# Editing a nanobody against RaiA

The starting design is a 126-residue nanobody, modelled against one face of RaiA, a ribosome-associated translation inhibitor from the Parcubacteria group.

Target sequence, possibly a single domain: MKILLKATNFSLTPAISDYIEEKIGGLAKFIPDHDSPAVEARVEVGRTTQHHQKGDVFRAEVNLKIPGQLLRAERETGDLYASIDAVHDEMKRQIISFKEKRISKKVRAARRAEI

Starting nanobody: EVQLLESGGGLVQAGDSLRLSCAASGRTSDIFAMGWFRQAPGKEREFVAAIGRTVNYTYYADSVKGRFTISRDNAKNTVYLQMNSLKPEDTAIYYCAARRRGRGRNWDNEDDYSYWGQGTQVTVSS

Predicted structure:
């Protein structure tokens, strides 16, 4: 699975890259044919607000392109790693839901082919 | 096991360009990043550059920023180091290295790299 990582108002580090590989790259096990060129994750991380009194808000966003679907998740928290975790959890739920819909459609199509 | 095979070294003149290649084979799914180190005669091995296996993140030593570019071809499991504006100070044996999943904060610590190639000589004459 190809991962395109972009930062906005924020400097990337090797530690952030390793964490994205672990969490977002780890979603590949739920994606059929994840090595296909058609499977791509666009990941954006960034700082959305800077307040002297409140500290920073960190956003993580994933757009996952898979055959037949584009899945998107976005979260903001006071900690970038927590935002990545929340996006991972939501993306995992969406992948599982997509797979369930695909299985049900295949079963219904097979039944309808019988006369 | 992962095997790393470097190629593309040689003798060039100052100001020239050269491209190194490193092909990975074996259990490449264990690799988080691949990169290059170099060792000049009588000196310690030093970090040059590294790139993520699936993430498009690159990391460079200050001494090569703006002159060297690391890239990858995932279909071939190959990493490239494009070296432009070469200087005599770039003369060294260049080693391909790969790091496994781990807790490393920086990619410039050679102790965090588990797999190493045999090295390829780059010589830059005045």
């Amino acid at each position: 699975m190809k991962i395109l990582l972009k930062a906005t108002n924020f400097s990337l580090t090797p530690a952030i890259s390793d964490y994205i590989e672990e969490k977002i790259g780890g979603l590949a096990k739920f994606i059929p044919d994840h090595d296909s060129p058609a499977v791509e994750a666009r990941v954006e991380v960034g700082r959305t607000t800077q307040h002297h009194q409140k500290g920073d808000v960190f956003r993580a966003e994933v757009n996952l392109k898979i055959p037949g679907q584009l899945l998107r998740a976005e979260r903001e928290t006071g900690d970038l790693y927590a935002s990545i975790d929340a996006v991972h959890d939501e993306m995992k739920r969406q992948i599982i839901s997509f797979k369930e819909k695909r299985i049900s459609k295949k079963v219904r199509a097979a039944r309808r082919a019988e006369i | 096991e992962v095997q790393l095979l470097e190629s593309g070294g040689g003798l060039v003149q100052a100001g020239d360009s050269l491209r190194l290649s490193c092909a990975a084979s074996g259990r490449t799914s264990d690799i988080f990043a691949m990169g290059w180190f170099r060792q000049a005669p009588g000196k310690e091995r030093e970090f040059v550059a590294a790139i993520g296996r699936t993430v498009n993140y690159t990391y460079y030593a200050d001494s090569v920023k703006g002159r060297f570019t690391i890239s990858r071809d995932n279909a071939k499991n190959t990493v490239y180091l494009q070296m432009n504006s070469l200087k005599p100070e770039d003369t060294a044996i260049y080693y391909c290295a790969a790091r496994r999943r781990g807790r490393g904060r920086n990619w410039d610590n050679e102790d965090d790299y588990s797999y190493w190639g045999q090295g390829t000589q780059v010589t830059v004459s005045s």

Numbering runs sequentially along each chain rather than following an antibody scheme. The binder's CDR2 loop lies along the target's strand at Ile3 to Leu5 and reaches across to a helix bearing Pro14, Ser17, Asp18 and Glu21. CDR1 and CDR3 also meet this helix.

All structures and binding effects here are computed, not measured. Each candidate is made from the best design so far, called the template, and compared with it.

## Arginine 99 to valine

The binder's Arg99, in CDR3, forms a salt bridge with the target's Asp18. Does valine here reduce the predicted hold?

Prediction: Yes, the hold is reduced, and the template stays.

No reliable pose emerges. Valine is short and uncharged, so losing the salt bridge is the likely cost.

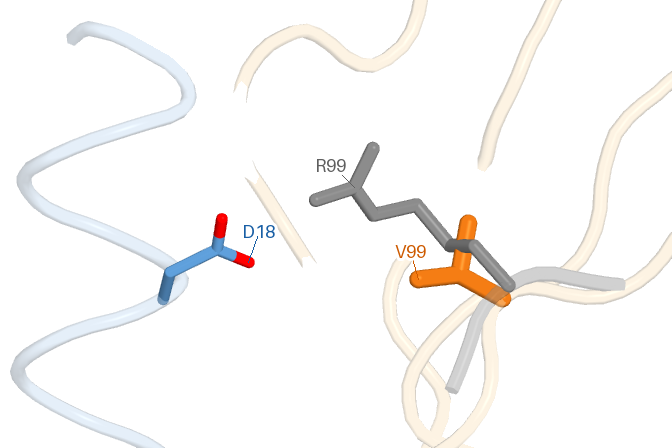
Arginine 99 to valine, overlaid on the template's pose near Asp18, with the old side chain gray, the new one orange and target residues blue. Dashes in these pictures mark polar contacts in a single prediction; a bond that most other predictions lack is treated as absent in the text.

## Asparagine 56 to leucine, tyrosine 57 to valine

The binder's Asn56 rests against the target's Leu4 and hydrogen bonds to the Leu5 backbone. Its neighbor Tyr57 covers the target's Leu12, Thr13, Pro14 and Ser17. Is this pair of edits bad news for modelled binding?

Prediction: Yes, binding suffers, and both edits are dropped.

The pose is uncertain. Leucine's side chain cannot hydrogen bond and valine covers less surface than tyrosine, so either could be responsible.

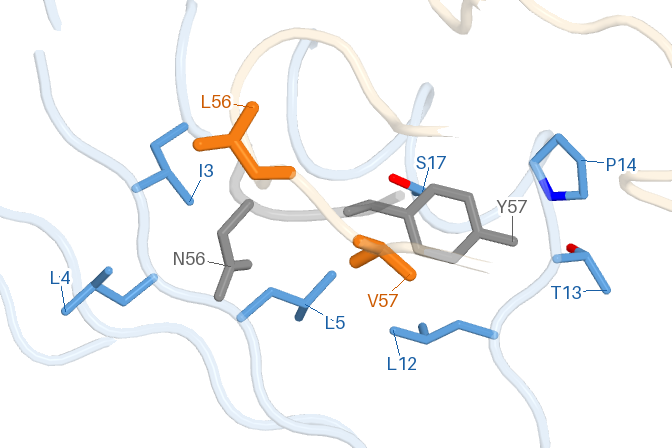
Asparagine 56 to leucine and tyrosine 57 to valine, with target residues Ile3 to Leu5, Leu12 to Pro14, and Ser17.

## Tyrosine 59 to histidine

The binder's Tyr59, in CDR2, leans on the target's Pro14. Does histidine improve the computed fit?

Prediction: No, binding worsens, so tyrosine stays.

The binder cannot be placed with confidence. Proline packs well against aromatic faces, and histidine's smaller, more polar ring may be a poorer partner.

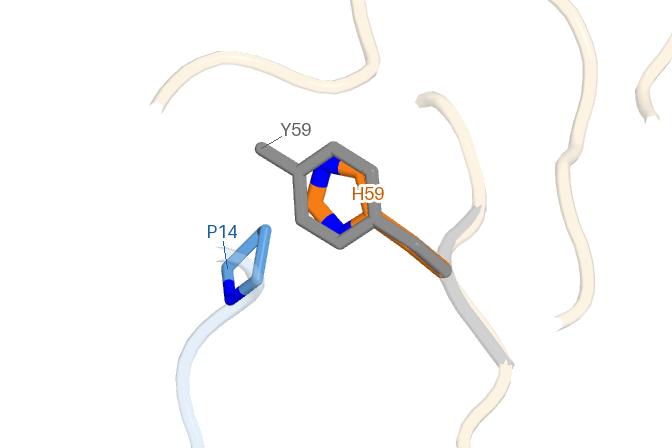
Tyrosine 59 to histidine, beside the target's Pro14.

## Phenylalanine 32 to lysine, tyrosine 59 to arginine

The binder's Phe32, in CDR1, lies against the target's Glu21, while Tyr59 meets Pro14. Is a candidate with lysine and arginine at these positions predicted to improve on the template?

Prediction: No, it is a step backward and is set aside.

There is no dependable pose. Positive charge might seem to suit the acidic helix, but the ring against Pro14 is lost, and the edits' effects cannot be separated.

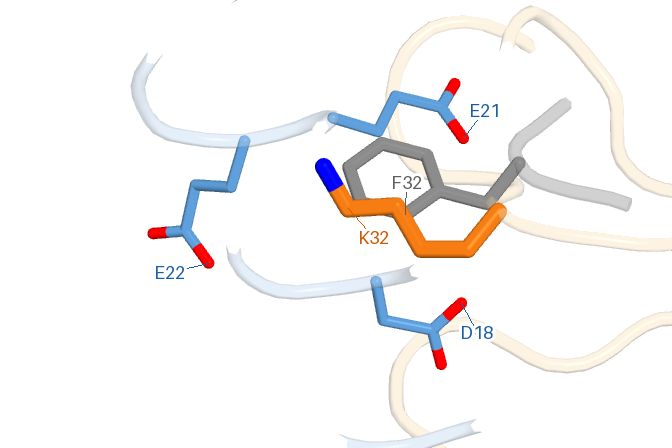
Phenylalanine 32 to lysine, near the target's Asp18, Glu21 and Glu22.

## Tyrosine 57 to threonine, glycine 104 to asparagine

The binder's Tyr57 spans the target's Leu12 to Pro14 and Ser17, and its Gly104 only grazes Asp18. With threonine and asparagine in their places, would it be expected to bind more poorly?

Prediction: Yes, more poorly, and neither edit is kept.

The placement is again doubtful. Shrinking position 57 may sacrifice packing, though replacing a flexible glycine could also disturb CDR3.

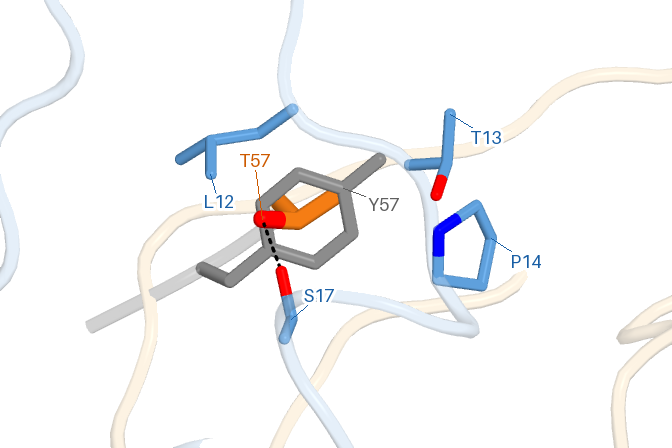
Tyrosine 57 to threonine, with the target's Leu12, Thr13, Pro14 and Ser17.

## Phenylalanine 32 to asparagine

The binder's Phe32 sets its ring against the target's Glu21. Is a candidate with asparagine here expected to bind less or more tightly than the template?

Prediction: More tightly, and it becomes the template.

Asn32 hydrogen bonds to the target's Asp18. Elsewhere, the binder's Arg101 gains a salt bridge with Glu21, while its Trp107 loses contact with Ser17. A small amide probably suits this acidic surface better than a hydrophobic ring, and may leave Glu21 more accessible.

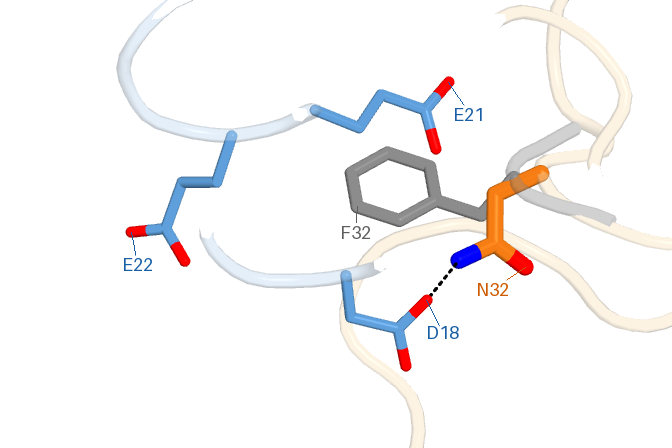
Phenylalanine 32 to asparagine, near the target's Asp18, Glu21 and Glu22.

## Tryptophan 107 to tyrosine

The binder's Trp107, in CDR3, presses on the target's Pro14 and Asp18 and hydrogen bonds to the latter. Does tyrosine loosen the predicted hold?

Prediction: Yes, greatly, so tryptophan is retained.

No trustworthy pose is found. Tyrosine is also aromatic and can donate a hydrogen bond, but probably cannot match tryptophan's breadth and bonding geometry together.

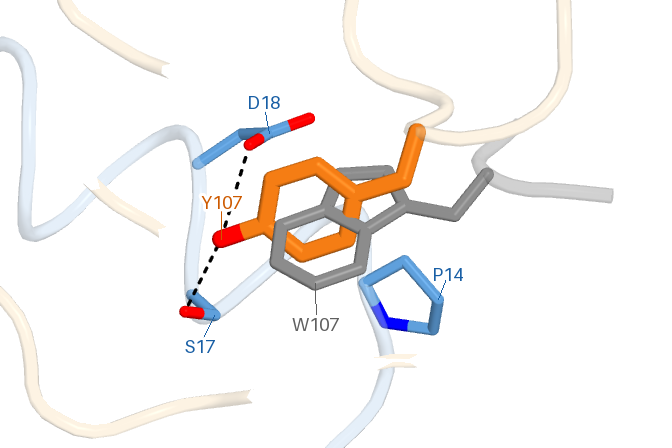
Tryptophan 107 to tyrosine, with the target's Pro14, Ser17 and Asp18.

## Asparagine 32 to histidine, tryptophan 107 to methionine

The binder's Asn32 and Trp107 both hydrogen bond to the target's Asp18, and Trp107 also covers Pro14. Are histidine and methionine here bad news for computed binding?

Prediction: Yes, binding suffers badly, and the template stands.

The pose is unresolved. Methionine offers neither a ring nor a side-chain hydrogen bond donor, which could explain the loss, but histidine's share is unknown.

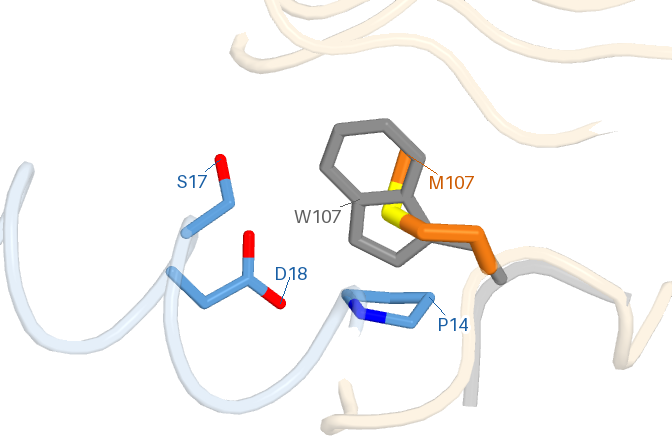
Tryptophan 107 to methionine, overlaid on the template's pose near the target's Pro14, Ser17 and Asp18.

## Arginine 99 to lysine

The binder's Arg99 pairs its charge with the target's Asp18. Does lysine improve the modelled fit?

Prediction: Yes, binding improves, and Lys99 is carried forward.

The salt bridge persists. Together with the valine result, this suggests the position needs positive charge. The contacts do not show why lysine does better than arginine.

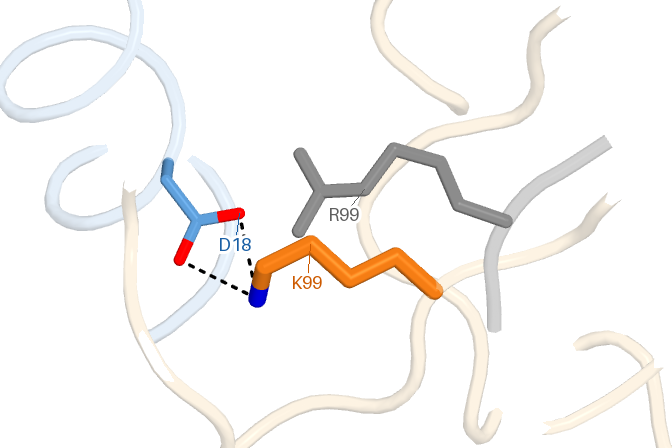
Arginine 99 to lysine, beside the target's Asp18.

## Glycine 102 to valine

The binder's Gly102, in CDR3, just brushes the target's Glu22. Is the valine candidate predicted to be an advance on the template?

Prediction: No, it is a step back, and glycine stays.

Val102 makes no lasting contact with the target. Its branched side chain may restrict a loop shape that glycine allows.

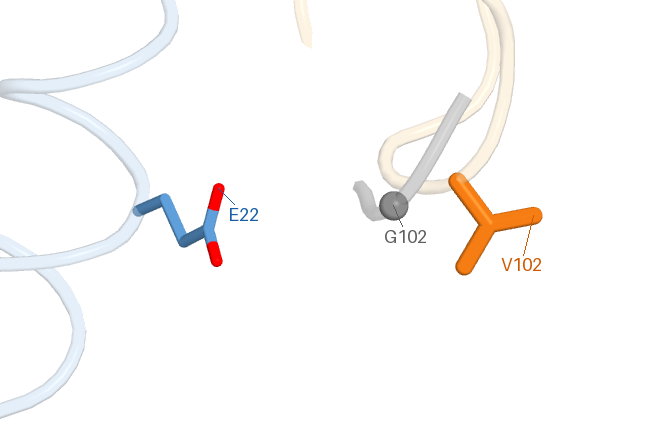
Glycine 102 to valine, near the target's Glu22.

## Tyrosine 59 to aspartate

The binder's Tyr59 still sits against the target's Pro14. Suppose aspartate were there: would predicted binding be poorer?

Prediction: Yes, far poorer, and the edit is discarded.

No convincing pose results. Aspartate removes the ring and brings negative charge toward an already acidic helix, both plausible penalties.

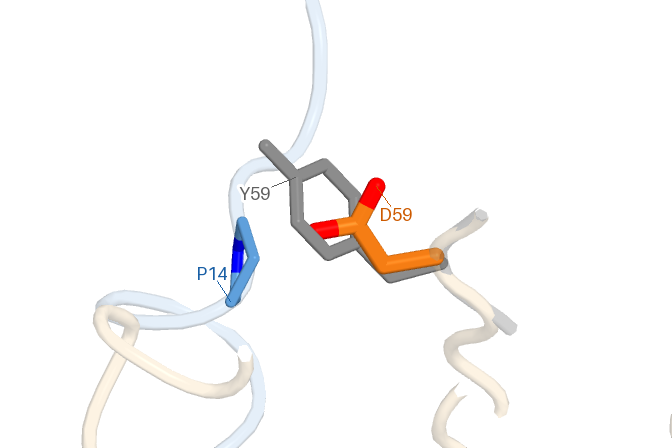
Tyrosine 59 to aspartate, overlaid on the template's pose beside the target's Pro14.

## Tyrosine 59 to phenylalanine

Phenylalanine removes only the hydroxyl from the binder's Tyr59, which contacts the target's Pro14. Is this candidate expected to bind less or more tightly?

Prediction: About equally, so the template keeps tyrosine.

Phe59 packs against Pro14 too. Given the losses with histidine and aspartate, the six-membered carbon ring seems to matter, while the hydroxyl appears dispensable.

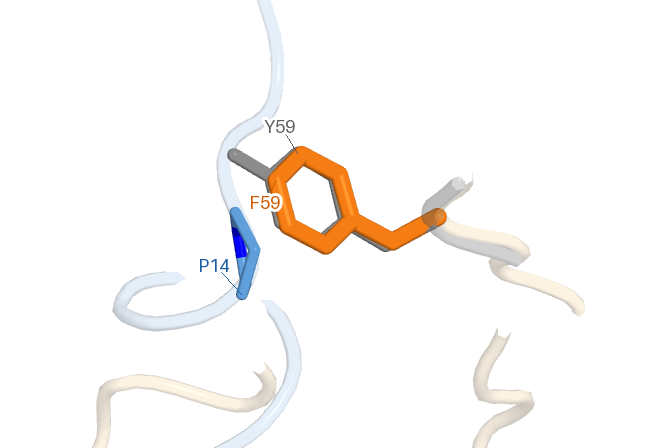
Tyrosine 59 to phenylalanine, beside the target's Pro14.

## Tyrosine 57 to phenylalanine, tryptophan 107 to tyrosine

The binder's Tyr57 covers the target's Leu12 to Pro14 and Ser17. In this template, its Trp107 touches Pro14, Ser17 and Asp18, hydrogen bonding to the last. Does exchanging both rings reduce the computed hold?

Prediction: Yes, sharply, and both edits are left behind.

The pose cannot be trusted. Tyrosine at 107 caused a large predicted loss on its own earlier, so this says little about Phe57.

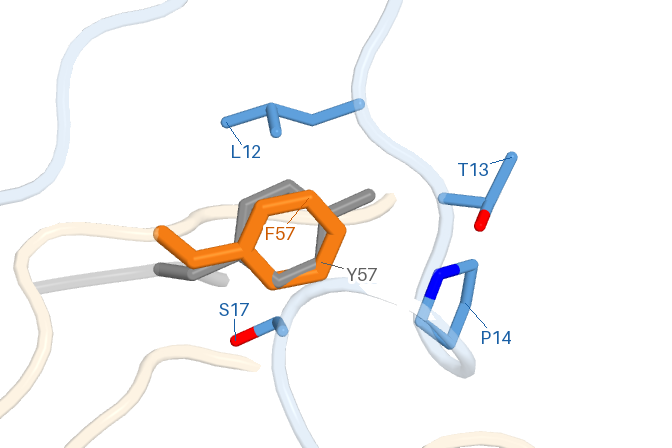
Tyrosine 57 to phenylalanine, with the target's Leu12, Thr13, Pro14 and Ser17.

## Alanine 33 to valine, threonine 54 to arginine

The binder's Ala33, in CDR1, has no consistent target contact, while its Thr54, in CDR2, hydrogen bonds with the target's Glu21. Are valine and arginine here bad news for modelled binding?

Prediction: No, good news: binding rises, and both edits enter the template.

Val33 lightly touches the target's Asp18, and Arg54 makes a backbone-to-backbone hydrogen bond with Ile3 instead of threonine's bonds to Glu21. Added positive charge or snugger packing may help, but neither edit can be credited alone.

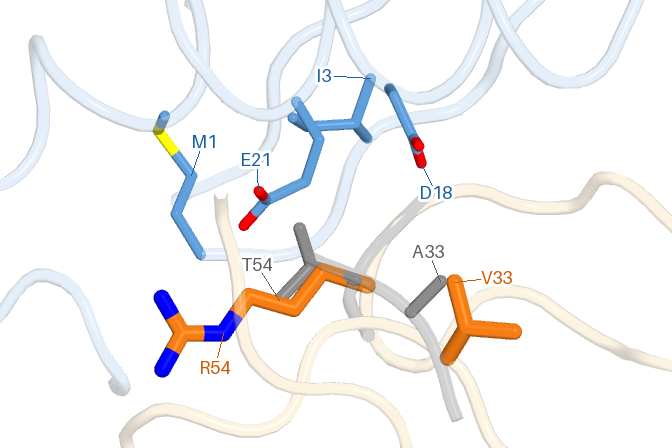
Alanine 33 to valine and threonine 54 to arginine, with the target's Met1, Ile3, Asp18 and Glu21.

## Glycine 52 to serine

The binder's Gly52, in CDR2, makes no regular contact with the target. Does serine improve the predicted fit?

Prediction: Yes, binding improves, and this candidate is the new template.

Ser52 only skims the target's Ser17 and Glu21. However, the binder's Arg54 now packs against Glu21 and Gly25 and hydrogen bonds to the Glu21 backbone. Serine may act indirectly, steadying the loop so that arginine settles onto the helix.

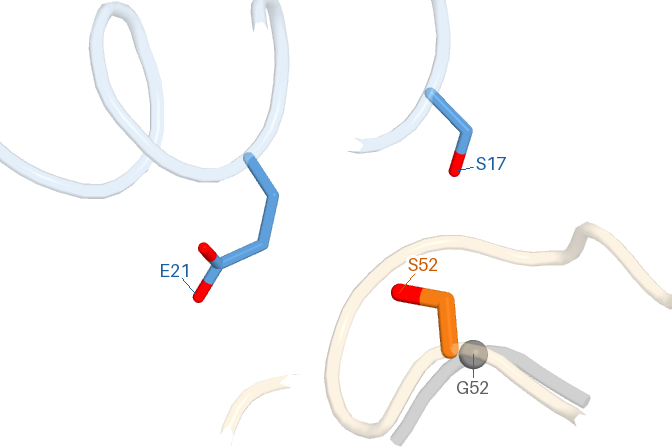
Glycine 52 to serine, near the target's Ser17 and Glu21.

## Aspartate 30 to serine

The binder's Asp30, in CDR1, has no persistent partner on the target. Is the serine candidate predicted to surpass the template?

Prediction: No, they are roughly equal, and aspartate remains.

Ser30 finds no partner either. The position is probably too far from the target for its charge to matter much.

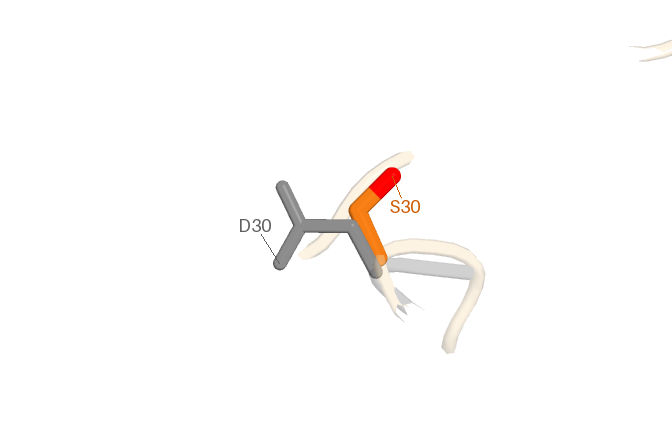
Aspartate 30 to serine, with no target residue close enough to draw.

## Asparagine 56 to serine

The binder's Asn56 touches the target's Leu4 and hydrogen bonds to the backbone at Ile3 and Leu5. With serine instead, would it be expected to bind more poorly?

Prediction: No, about as well as before, and the template is unchanged.

Ser56 keeps these contacts, although the binder's Arg101 stops packing against the target's Glu22. The Ile3 bond joins two backbones, and either small polar residue seems able to serve the rest.

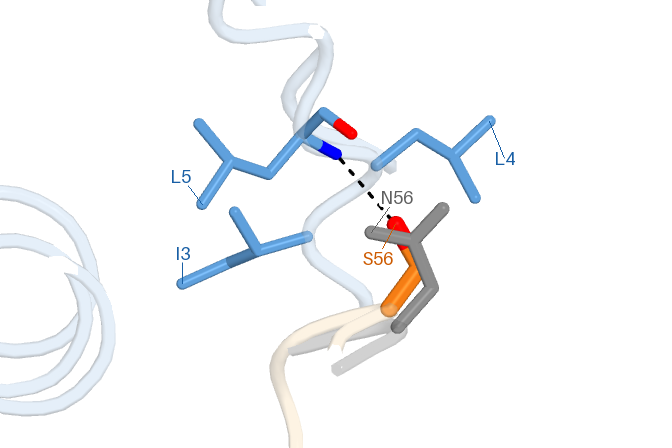
Asparagine 56 to serine, along the target's Ile3, Leu4 and Leu5.

## The final design

The best design overall is the template reached with glycine 52 to serine. It also carries phenylalanine 32 to asparagine, alanine 33 to valine, threonine 54 to arginine and arginine 99 to lysine. It is predicted to bind far better than the starting design, with a confidently modelled interface.

Final sequence: EVQLLESGGGLVQAGDSLRLSCAASGRTSDINVMGWFRQAPGKEREFVAAISRRVNYTYYADSVKGRFTISRDNAKNTVYLQMNSLKPEDTAIYYCAAKRRGRGRNWDNEDDYSYWGQGTQVTVSS

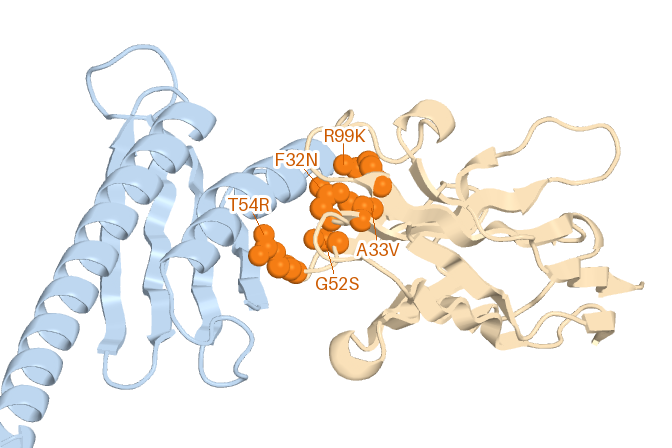
The whole final complex, with the target pale blue, the binder pale orange and side chains that differ from the start as orange spheres.

## What this target wants from a binder

The predictions favor positive and polar side chains facing the target's acidic helix. Its Asp18 takes a salt bridge from the binder's Lys99 and hydrogen bonds from Asn32 and Trp107. In the final model, its Glu21 pairs with Arg54 and Arg101, and its Glu22 with Arg105, though those arginines' individual contributions are untested.

Around the target's Pro14, the predictions favor broad rings on the binder: tryptophan at 107, tyrosine or phenylalanine at 59, and probably tyrosine at 57, which is only ever edited alongside another position. Along the target's strand, the binder's Arg54 and Asn56 pair backbones with Ile3, while Val55 packs against Ile3 and Leu5. Small polar residues suit the binder's CDR2, with serine at 52 and asparagine or serine at 56.

The changes to avoid in the binder, by these predictions, are removing the charge at 99, replacing Trp107, putting histidine or aspartate at 59, and exchanging Gly102 for a branched residue such as valine.